The target is RPABC1 from Chytridiomycetes, a subunit shared by RNA polymerases I, II and III, and the binder is a nanobody.

Target sequence: MSSAMTPEEEEASRLYRIFKTLLEMVSDRGYQVSQAQSGQSLEEFKQIYCPNGKPDRPNMSFIVKYPDERGGDELLVVFHDEKVGKEIIKMIFKRMEEMRYSRGILVFQKSLTSQAAQIVQEMQQTYHLELFKENELLVNITRHILVPAHEVMSDAEKKQLLQRYRLKEQQLPRIQLGDPIAKYYGLKRGQVVRIIRPSETAGKYVTYRLCW

Starting nanobody: QVQLVESGGGLVQAGGSLRLSCAASGRTDDIVLMGWFRQAQGKEREFVATIFVAVGLTYYTNSVKGRFTISRDDATNTVYLQMNSLKPEDTAIYYCAAETIDNVKGYPSADSFDYWGQGTQVTVSS

Here is the predicted structure of the unmutated complex.
Amino acid sequence: MSSAMTPEEEEASRLYRIFKTLLEMVSDRGYQVSQAQSGQSLEEFKQIYCPNGKPDRPNMSFIVKYPDERGGDELLVVFHDEKVGKEIIKMIFKRMEEMRYSRGILVFQKSLTSQAAQIVQEMQQTYHLELFKENELLVNITRHILVPAHEVMSDAEKKQLLQRYRLKEQQLPRIQLGDPIAKYYGLKRGQVVRIIRPSETAGKYVTYRLCW
Amino acid sequence: QVQLVESGGGLVQAGGSLRLSCAASGRTDDIVLMGWFRQAQGKEREFVATIFVAVGLTYYTNSVKGRFTISRDDATNTVYLQMNSLKPEDTAIYYCAAETIDNVKGYPSADSFDYWGQGTQVTVSS
Repeated sequence: MSSAMTPEEEEASRLYRIFKTLLEMVSDRGYQVSQAQSGQSLEEFKQIYCPNGKPDRPNMSFIVKYPDERGGDELLVVFHDEKVGKEIIKMIFKRMEEMRYSRGILVFQKSLTSQAAQIVQEMQQTYHLELFKENELLVNITRHILVPAHEVMSDAEKKQLLQRYRLKEQQLPRIQLGDPIAKYYGLKRGQVVRIIRPSETAGKYVTYRLCW
Repeated sequence: QVQLVESGGGLVQAGGSLRLSCAASGRTDDIVLMGWFRQAQGKEREFVATIFVAVGLTYYTNSVKGRFTISRDDATNTVYLQMNSLKPEDTAIYYCAAETIDNVKGYPSADSFDYWGQGTQVTVSS
């Protein structure tokens, strides 16, 4: 039996996938995600965020927090459903300043104006705002079998790695800031990821990349 | 509800190059992965290359790494396979394939792709 969905039902289903990917992403970064959010069904999602059958993207925005033993830092996630202009960017930064969020994620449907994009770049030293287009989040690429496991190393782990192998930082192979995996984990310059691949001879094969 | 049309196949001498194209139409916003498979006479269809269309992440089978490049034009729904340094072993029918958000299975086999083109013949003479 064919279950033809309406355009609104298809949009809601796509946004649910995007929302789930985002929750997985922030959880993979170490932020706390509630059981209510992580266990949410499509129907529960629609009741909360699509009250008239139409998604309400701004209402999908949320905050997640690191555990207190890891500093308790908070991350603001904002959804916006139109072309993002400078006024929206200024509003996000104002909220980040007032609430003392050091990081934000903006999920946008269409595009940013050149002015909006420029403001994000100019403020990067003060407030780190990450930008994701909705279609980039339709699936969690790190869960795809083609993508090997990546583990972000702490500064202490990085230091131990370099000491153990008598390496200087610049001797590590690189992962670019723009790499989709670097973007997924929100890597900054100087962070190192451990990459674990299957090996025919050893069972596992571990490499390291410096984000630059 | 996705249609795929390949073009660019043909006859080429060993060491030569070809560029395959695959135009997607229909519900293209649902496409997550596009790729190329090939089938030599008497053999099973095998994975060649794939691209995550939104983020541009690519993967290749080992025998084509460094020789083949998959790419997508962001302005269109067209994926390309640039095939350089062709060998007689590359002779096959090349199929474009797409995986959509409703059926993501997450591994590079023919069973994981929902939509297929009709194929284009590539013949590499020695």

The structures here are computed, and the effect of each sequence change is inferred from how a structure prediction model rates the resulting interface; nothing was measured. Residues are numbered sequentially along each chain.

Trial 1 makes two changes in CDR2 of the starting design, F52Q + A54K. In the parent sequence, F52 packs against the target's I141 and H144, while the small A54 sits against the target's N135. The double change is expected to weaken binding by a wide margin, so the parent sequence stays. The model finds no placement of the variant it trusts, which leaves no new contacts to read. A likely reason is that polar glutamine and charged lysine are poor replacements for greasy side chains here, though the pair can't say which change matters more.

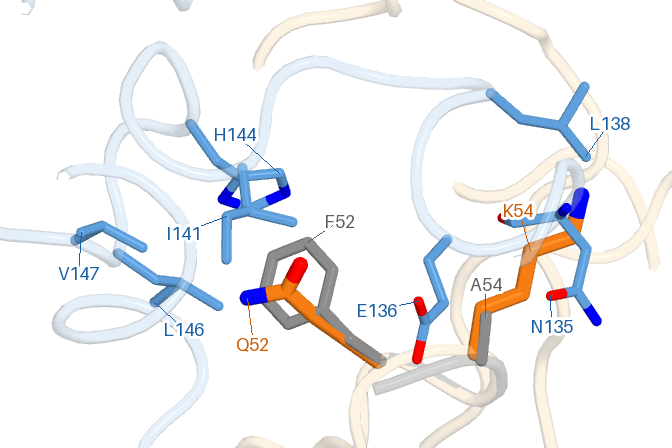
Close-up of F52Q + A54K laid onto the earlier design's pose, with the old side chains gray, the new ones orange and target residues including N135, I141 and H144 blue. Dashes in these pictures mark polar contacts in a single prediction; the description keeps to bonds found in a majority of the models.

Trial 2 combines F52Y in CDR2 with I101T + P108I in CDR3. F52 has the contacts just described. I101 packs on the target's R17 and L138, and its backbone hydrogen-bonds to R17; P108 rests on the target's L146. In comparison to the parent sequence, the binder carrying F52Y + I101T + P108I shows a large predicted loss of affinity for the target, and it is dropped. Its modelled position is too uncertain to interpret. Threonine is more polar than isoleucine and may give up packing at 101, but three changes at once leave the blame unassigned.

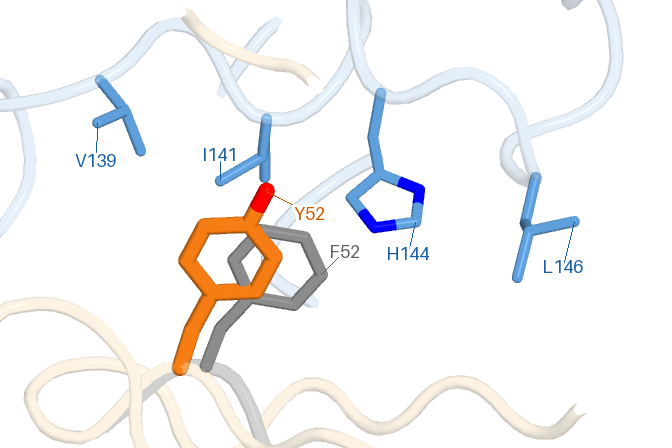
Close-up of F52Y, with the target's V139, I141, H144 and L146.

Trial 3 tests F52Y + A54S in CDR2 together with V104A in CDR3. F52 and A54 touch the target's I141, H144 and N135 as before, and V104 makes only a glancing contact with the target's V139. Predicted binding with F52Y + A54S + V104A worsens sharply, and the parent sequence is kept. Once more there is no reliable pose to compare. Tyrosine keeps the aromatic ring of F52 but adds a polar hydroxyl, which may suit this greasy contact less well; the other two changes could equally be responsible.

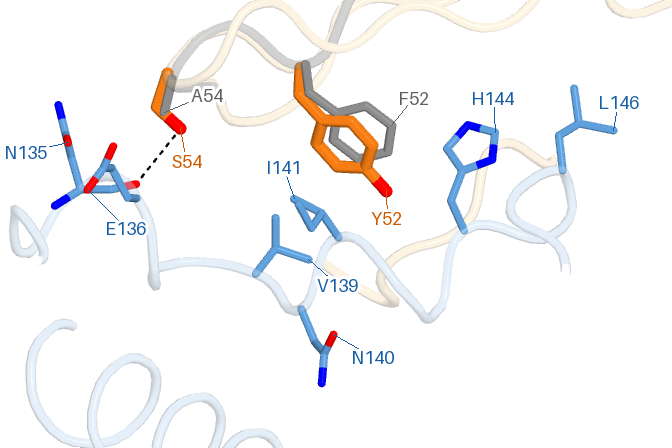
Close-up of F52Y + A54S, with target residues including N135, V139, I141 and H144.

Trial 4 makes R27H + V32M in CDR1 and F52L in CDR2. R27 forms a salt bridge with the target's E10, V32 packs on the target's V139, and F52 covers I141 and H144. The triple change is expected to weaken binding severely, so it isn't carried forward. The model can't place this variant with confidence either. Histidine is a less dependable positive charge than arginine, and leucine lacks an aromatic ring, so either swap might contribute, but the trial doesn't separate them.

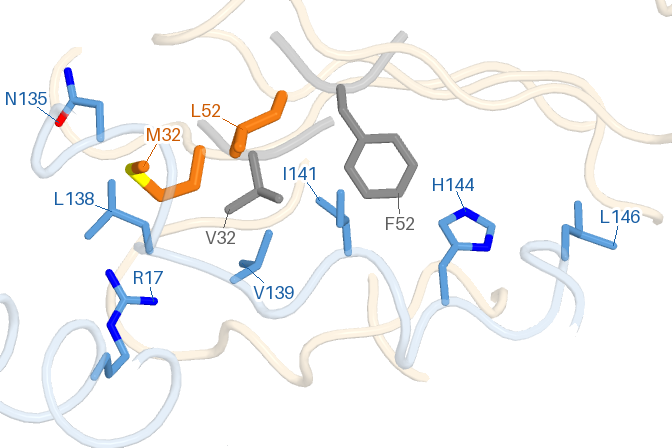
Close-up of F52L + V32M, with target residues including L138, V139, I141 and H144.

Trial 5 is a single change in CDR3, I101E. The isoleucine packs on the target's R17 and L138 and hydrogen-bonds to R17 through its backbone. In comparison to the parent sequence, the binder carrying I101E shows a predicted loss of affinity for the target, and the parent sequence stays. E101 keeps no lasting contact. Around it, the binder's D102 loses its salt bridge with R17 while D30 gains one, and A54 comes away from N135. New contacts from L57 to the target's I181 and from E99 to H144 don't make up the difference. The likely cost is replacing a greasy side chain beside L138 with a charged one.

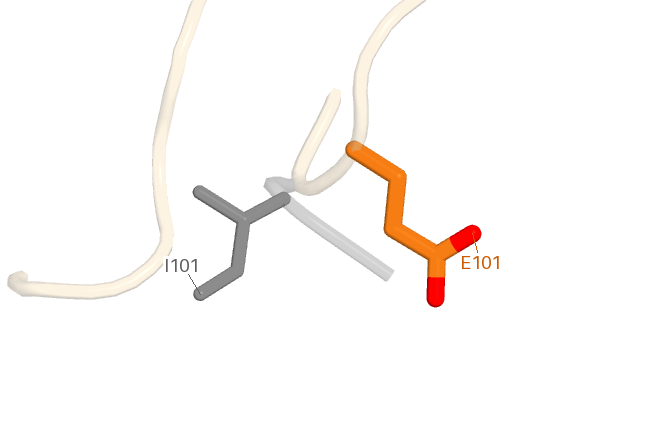
Close-up of I101E, with the old binder laid onto the new pose; no target residue is close enough to be drawn.

Trial 6 changes one CDR2 residue, A54G. The alanine's small side chain packs against the target's N135. Predicted binding with A54G worsens by a large amount, and the change is rejected. No trustworthy pose comes out of the model, so the contacts can't explain why so small a trim costs so much. One plausible reason is that glycine has no side chain to pack and makes the loop more flexible.

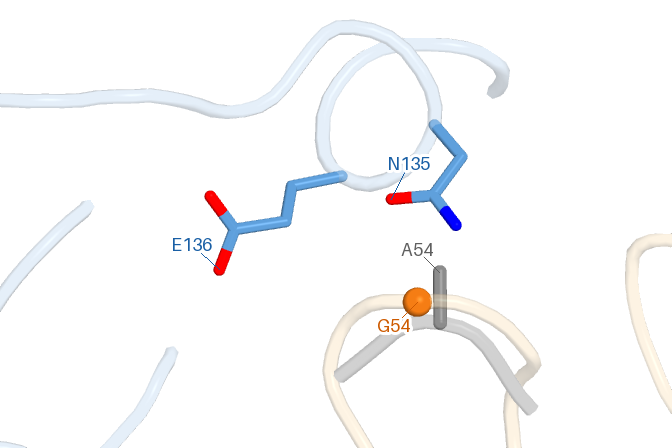
Close-up of A54G, with the target's N135 and E136.

Trial 7 pairs two CDR3 changes, E99L + G106D. In the parent sequence both residues sit at the edge of contact: E99 lightly touches the target's H144, and G106 brushes H144, I145 and L146. The pair is expected to leave binding about as is, so the parent sequence remains. Neither new side chain holds a steady contact, but the binder's F47 now packs on the target's L146, and L57 packs on I141 and I181. Those greasy contacts may offset what is lost.

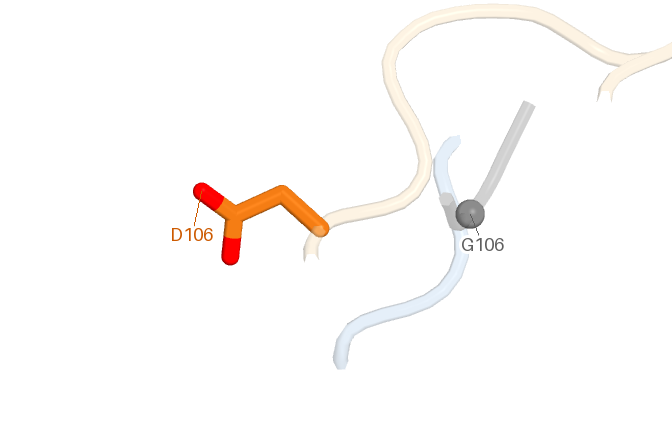
Close-up of G106D, with the old binder laid onto the new pose; no target residue is close enough to be drawn.

Trial 8 is D29M in CDR1. D29 has only a slight contact with the target's L138. In comparison to the parent sequence, the binder carrying D29M shows essentially no predicted change in affinity for the target, and the parent sequence stays. M29 touches L138 just as lightly. Swapping a charge for a greasy side chain probably matters little where so little contact is made.

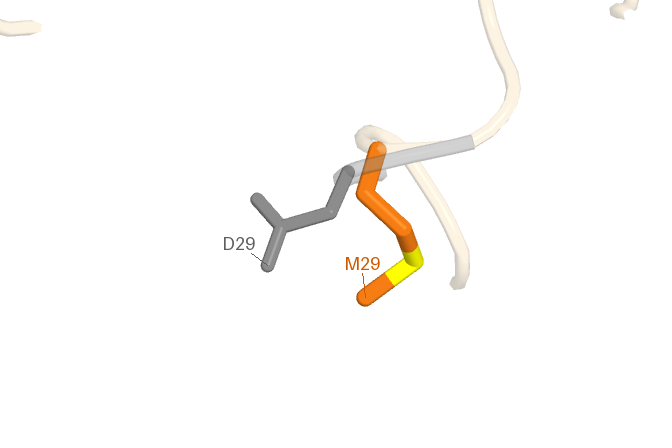
Close-up of D29M; no target residue is close enough to be drawn.

Trial 9 joins Y59L in CDR2 with E99T in CDR3. Y59 packs on the target's L146 and V147, and its side chain hydrogen-bonds to the backbone of L146; E99 only grazes H144. Predicted binding with Y59L + E99T improves, and the pair becomes the new parent sequence. L59 gives up the hydrogen bond but packs on H144 as well as L146 and V147, while T99 has no steady contact. Elsewhere F47 reaches L146, F52 adds V139 and A54 adds E136, though D102 loses its salt bridge with R17. Leucine may suit this greasy surface, but the pair alone doesn't prove that Y59L is the source of the gain.

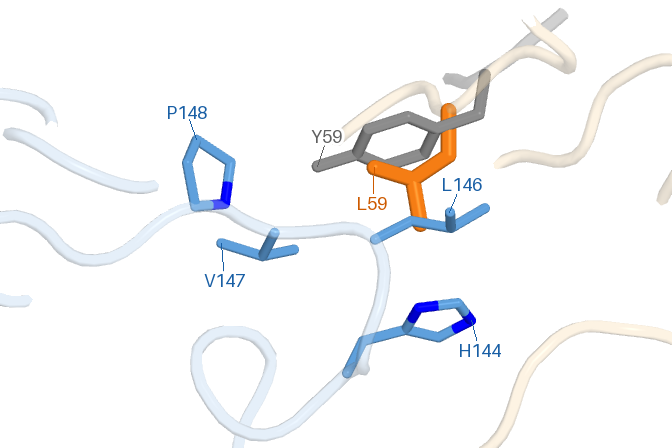
Close-up of Y59L, with the target's H144, L146, V147 and P148.

Trial 10 is F113Y, near the end of CDR3. F113 has no steady contact with the target. The change is expected to improve binding, and it is carried forward. Y113 itself only skims the target's H144, but the whole pose shifts: V32 now packs on L138, Y107 on K20 and A110 on R143, while Y107 lets go of L146 and P108 of both H144 and L146. The added hydroxyl makes the residue more polar, yet these mixed contacts don't clearly explain the gain.

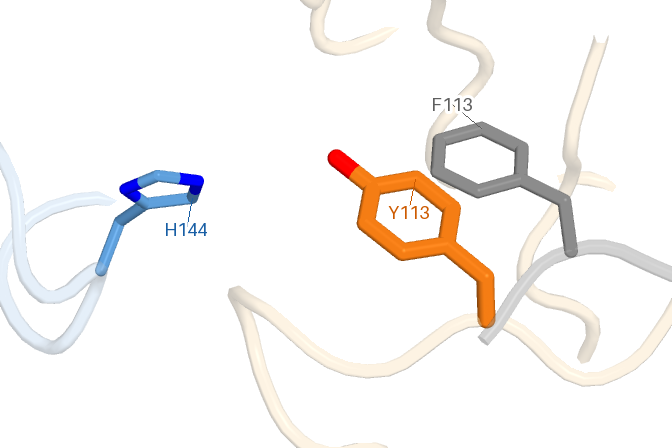
Close-up of F113Y, with the target's H144.

Trial 11 is D111E, also in CDR3. D111 packs on the target's H144 and I145, and its side chain hydrogen-bonds to the backbone of I145. In comparison to the parent sequence, the binder carrying D111E shows about the same predicted affinity for the target, so the change is not kept. E111, with the same charge on a longer side chain, has no steady contact. The pose shifts, V104 gains packing on V139, and Y107 and A110 lose theirs on K20, R143 and H144. So many lost contacts would suggest a penalty, and the model doesn't show why there is none.

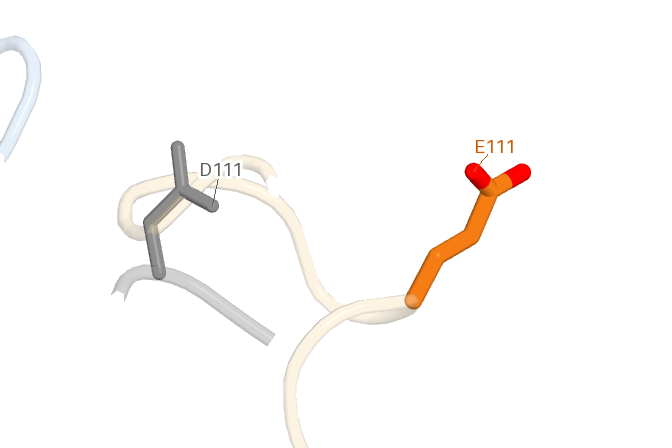
Close-up of D111E, with the old binder laid onto the new pose; no target residue is close enough to be drawn.

Trial 12 returns to CDR2 with F52N + V55A. F52 now packs on the target's V139, I141 and H144, and V55 on E136, I141 and P180. Predicted binding with F52N + V55A worsens dramatically, and the parent sequence stays. The model again offers no dependable pose. Both changes shrink a greasy side chain, and asparagine is also polar, so lost packing is a reasonable inference, with the share of each unknown.

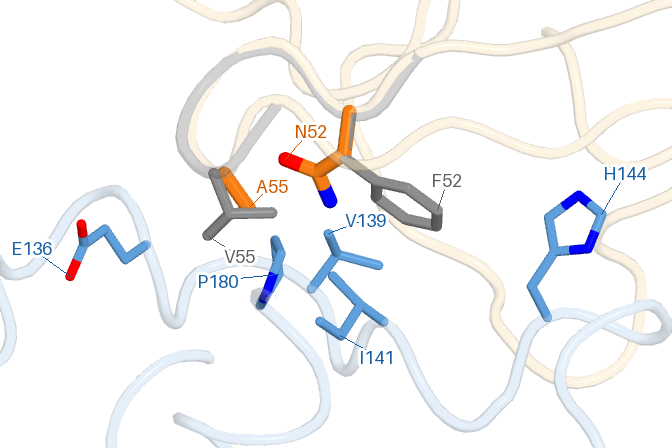
Close-up of V55A + F52N laid onto the earlier design's pose, with target residues including E136, I141, H144 and P180.

Trial 13 is V104Y in CDR3. V104 just touches the target's R17. The change is expected to improve binding, and it joins the parent sequence. Y104 packs on V139, and its side chain hydrogen-bonds to the backbone of N140 and H144. The pose moves too: D102 regains its salt bridge with R17, G106 forms a backbone-to-backbone hydrogen bond with I145, and P108 packs on H144, at the expense of contacts from Y107 and A110. Tyrosine probably helps by bringing both an aromatic ring and a polar hydroxyl, neither of which valine has.

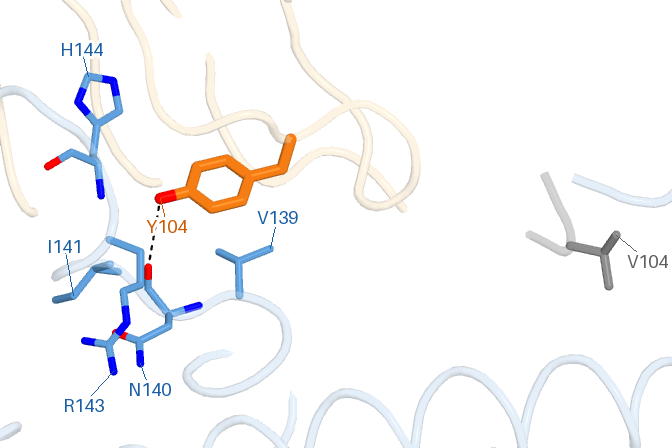
Close-up of V104Y, with the old binder laid onto the new pose and target residues including V139, N140 and H144.

Trial 14 makes three changes, D30Q in CDR1, T58A in CDR2 and Y107E in CDR3. D30 forms a salt bridge with the target's R14, T58 has no steady contact, and Y107 lightly touches H144 and I145. In comparison to the parent sequence, the binder carrying D30Q + T58A + Y107E shows a predicted gain in affinity for the target, and all three are kept. Q30 loses the salt bridge, A58 still touches nothing steadily, and E107 brushes the same two residues as before. The contacts don't account for the gain, nor do they show which change brings it.

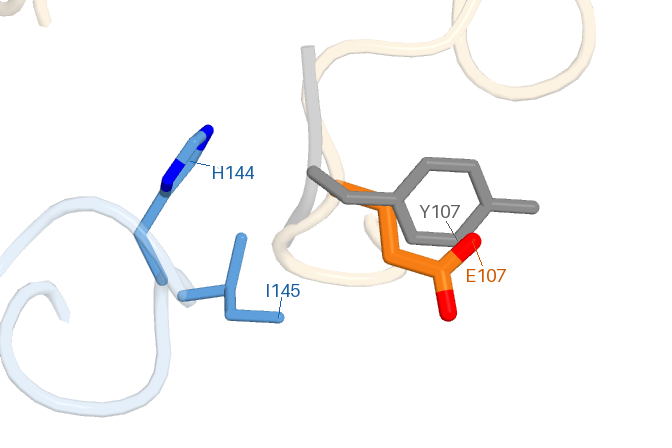
Close-up of Y107E, with the target's H144 and I145.

Trial 15 is L59Y, which restores the starting residue in CDR2. L59 packs on the target's H144, L146 and V147. Predicted binding with L59Y worsens, and L59 is retained. Y59 still packs on L146 and V147 but loses H144, as does the binder's P108. This isolates position 59 and suggests that the smaller, wholly greasy leucine suits the spot better than tyrosine.

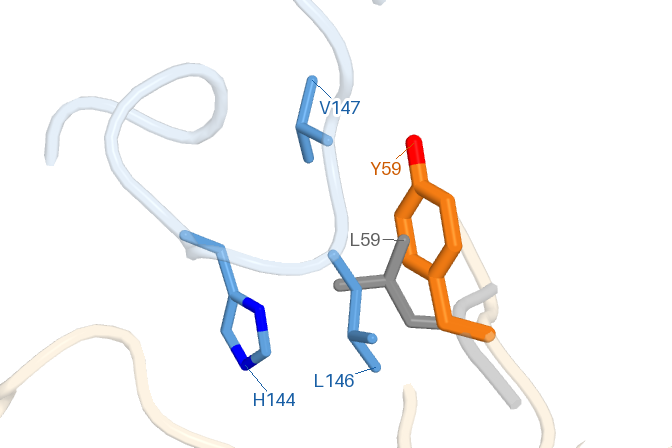
Close-up of L59Y, with the target's H144, L146 and V147.

Trial 16 is I101V in CDR3. I101 packs on the target's R17 and L138. The change is expected to leave binding about as is, so the parent sequence keeps its isoleucine. V101 packs on the same two residues, which fits a swap between two greasy side chains that differ little in size.

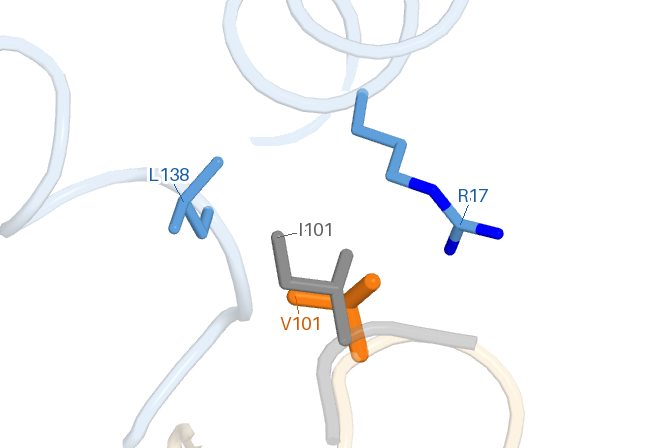
Close-up of I101V, with the target's R17 and L138.

The best design overall is therefore the one from trial 14. It carries D30Q, T58A, Y59L, E99T, V104Y, Y107E and F113Y, and its predicted gain over the starting nanobody is large.

Final nanobody: QVQLVESGGGLVQAGGSLRLSCAASGRTDQIVLMGWFRQAQGKEREFVATIFVAVGLALYTNSVKGRFTISRDDATNTVYLQMNSLKPEDTAIYYCAATTIDNYKGEPSADSYDYWGQGTQVTVSS

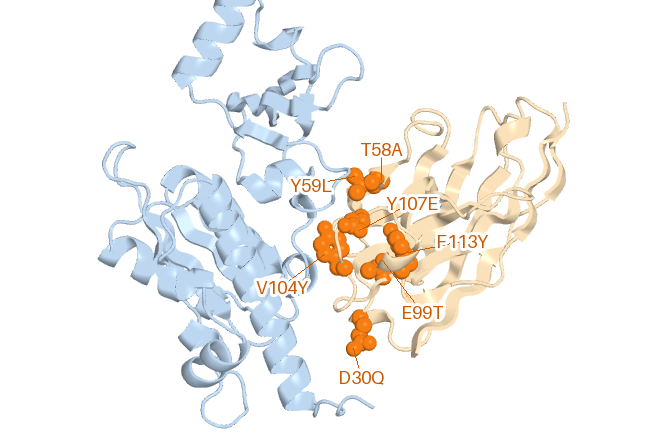
The whole final complex, with the target pale blue, the binder pale orange and the side chains that differ from the start shown as orange spheres.

What this target seems to want is a greasy CDR2 set against its V139, I141, H144, L146, V147, P180 and I181. The predictions favor phenylalanine at 52: glutamine, tyrosine, leucine and asparagine all appear in variants with large predicted losses, though always alongside other changes. They favor alanine at 54, where glycine alone is costly and where lysine and serine appear only in combinations that fail. Valine at 55 fills a similar greasy role, but its one test came together with F52N. Leucine is favored over tyrosine at 59, the clearest lesson in this loop.

In CDR3, position 101 calls for a medium-sized greasy side chain: isoleucine and valine are predicted to be equivalent, while glutamate is worse. Next to it, D102 offers a negative charge to the target's R17, a sensible pairing that was never tested by changing it. Position 104 favors tyrosine, which can pack on V139 and hydrogen-bond to the target's backbone. F113Y is also favored, for reasons the contacts leave open, and the benefit of D30Q + T58A + Y107E belongs to the group until its members are tested singly.

The predictions favor avoiding polar or charged replacements in the greasy core at 52 and 101, and leaving A54 alone. Positions with only light contact, such as 29, look more tolerant, so they are safer places to vary the sequence.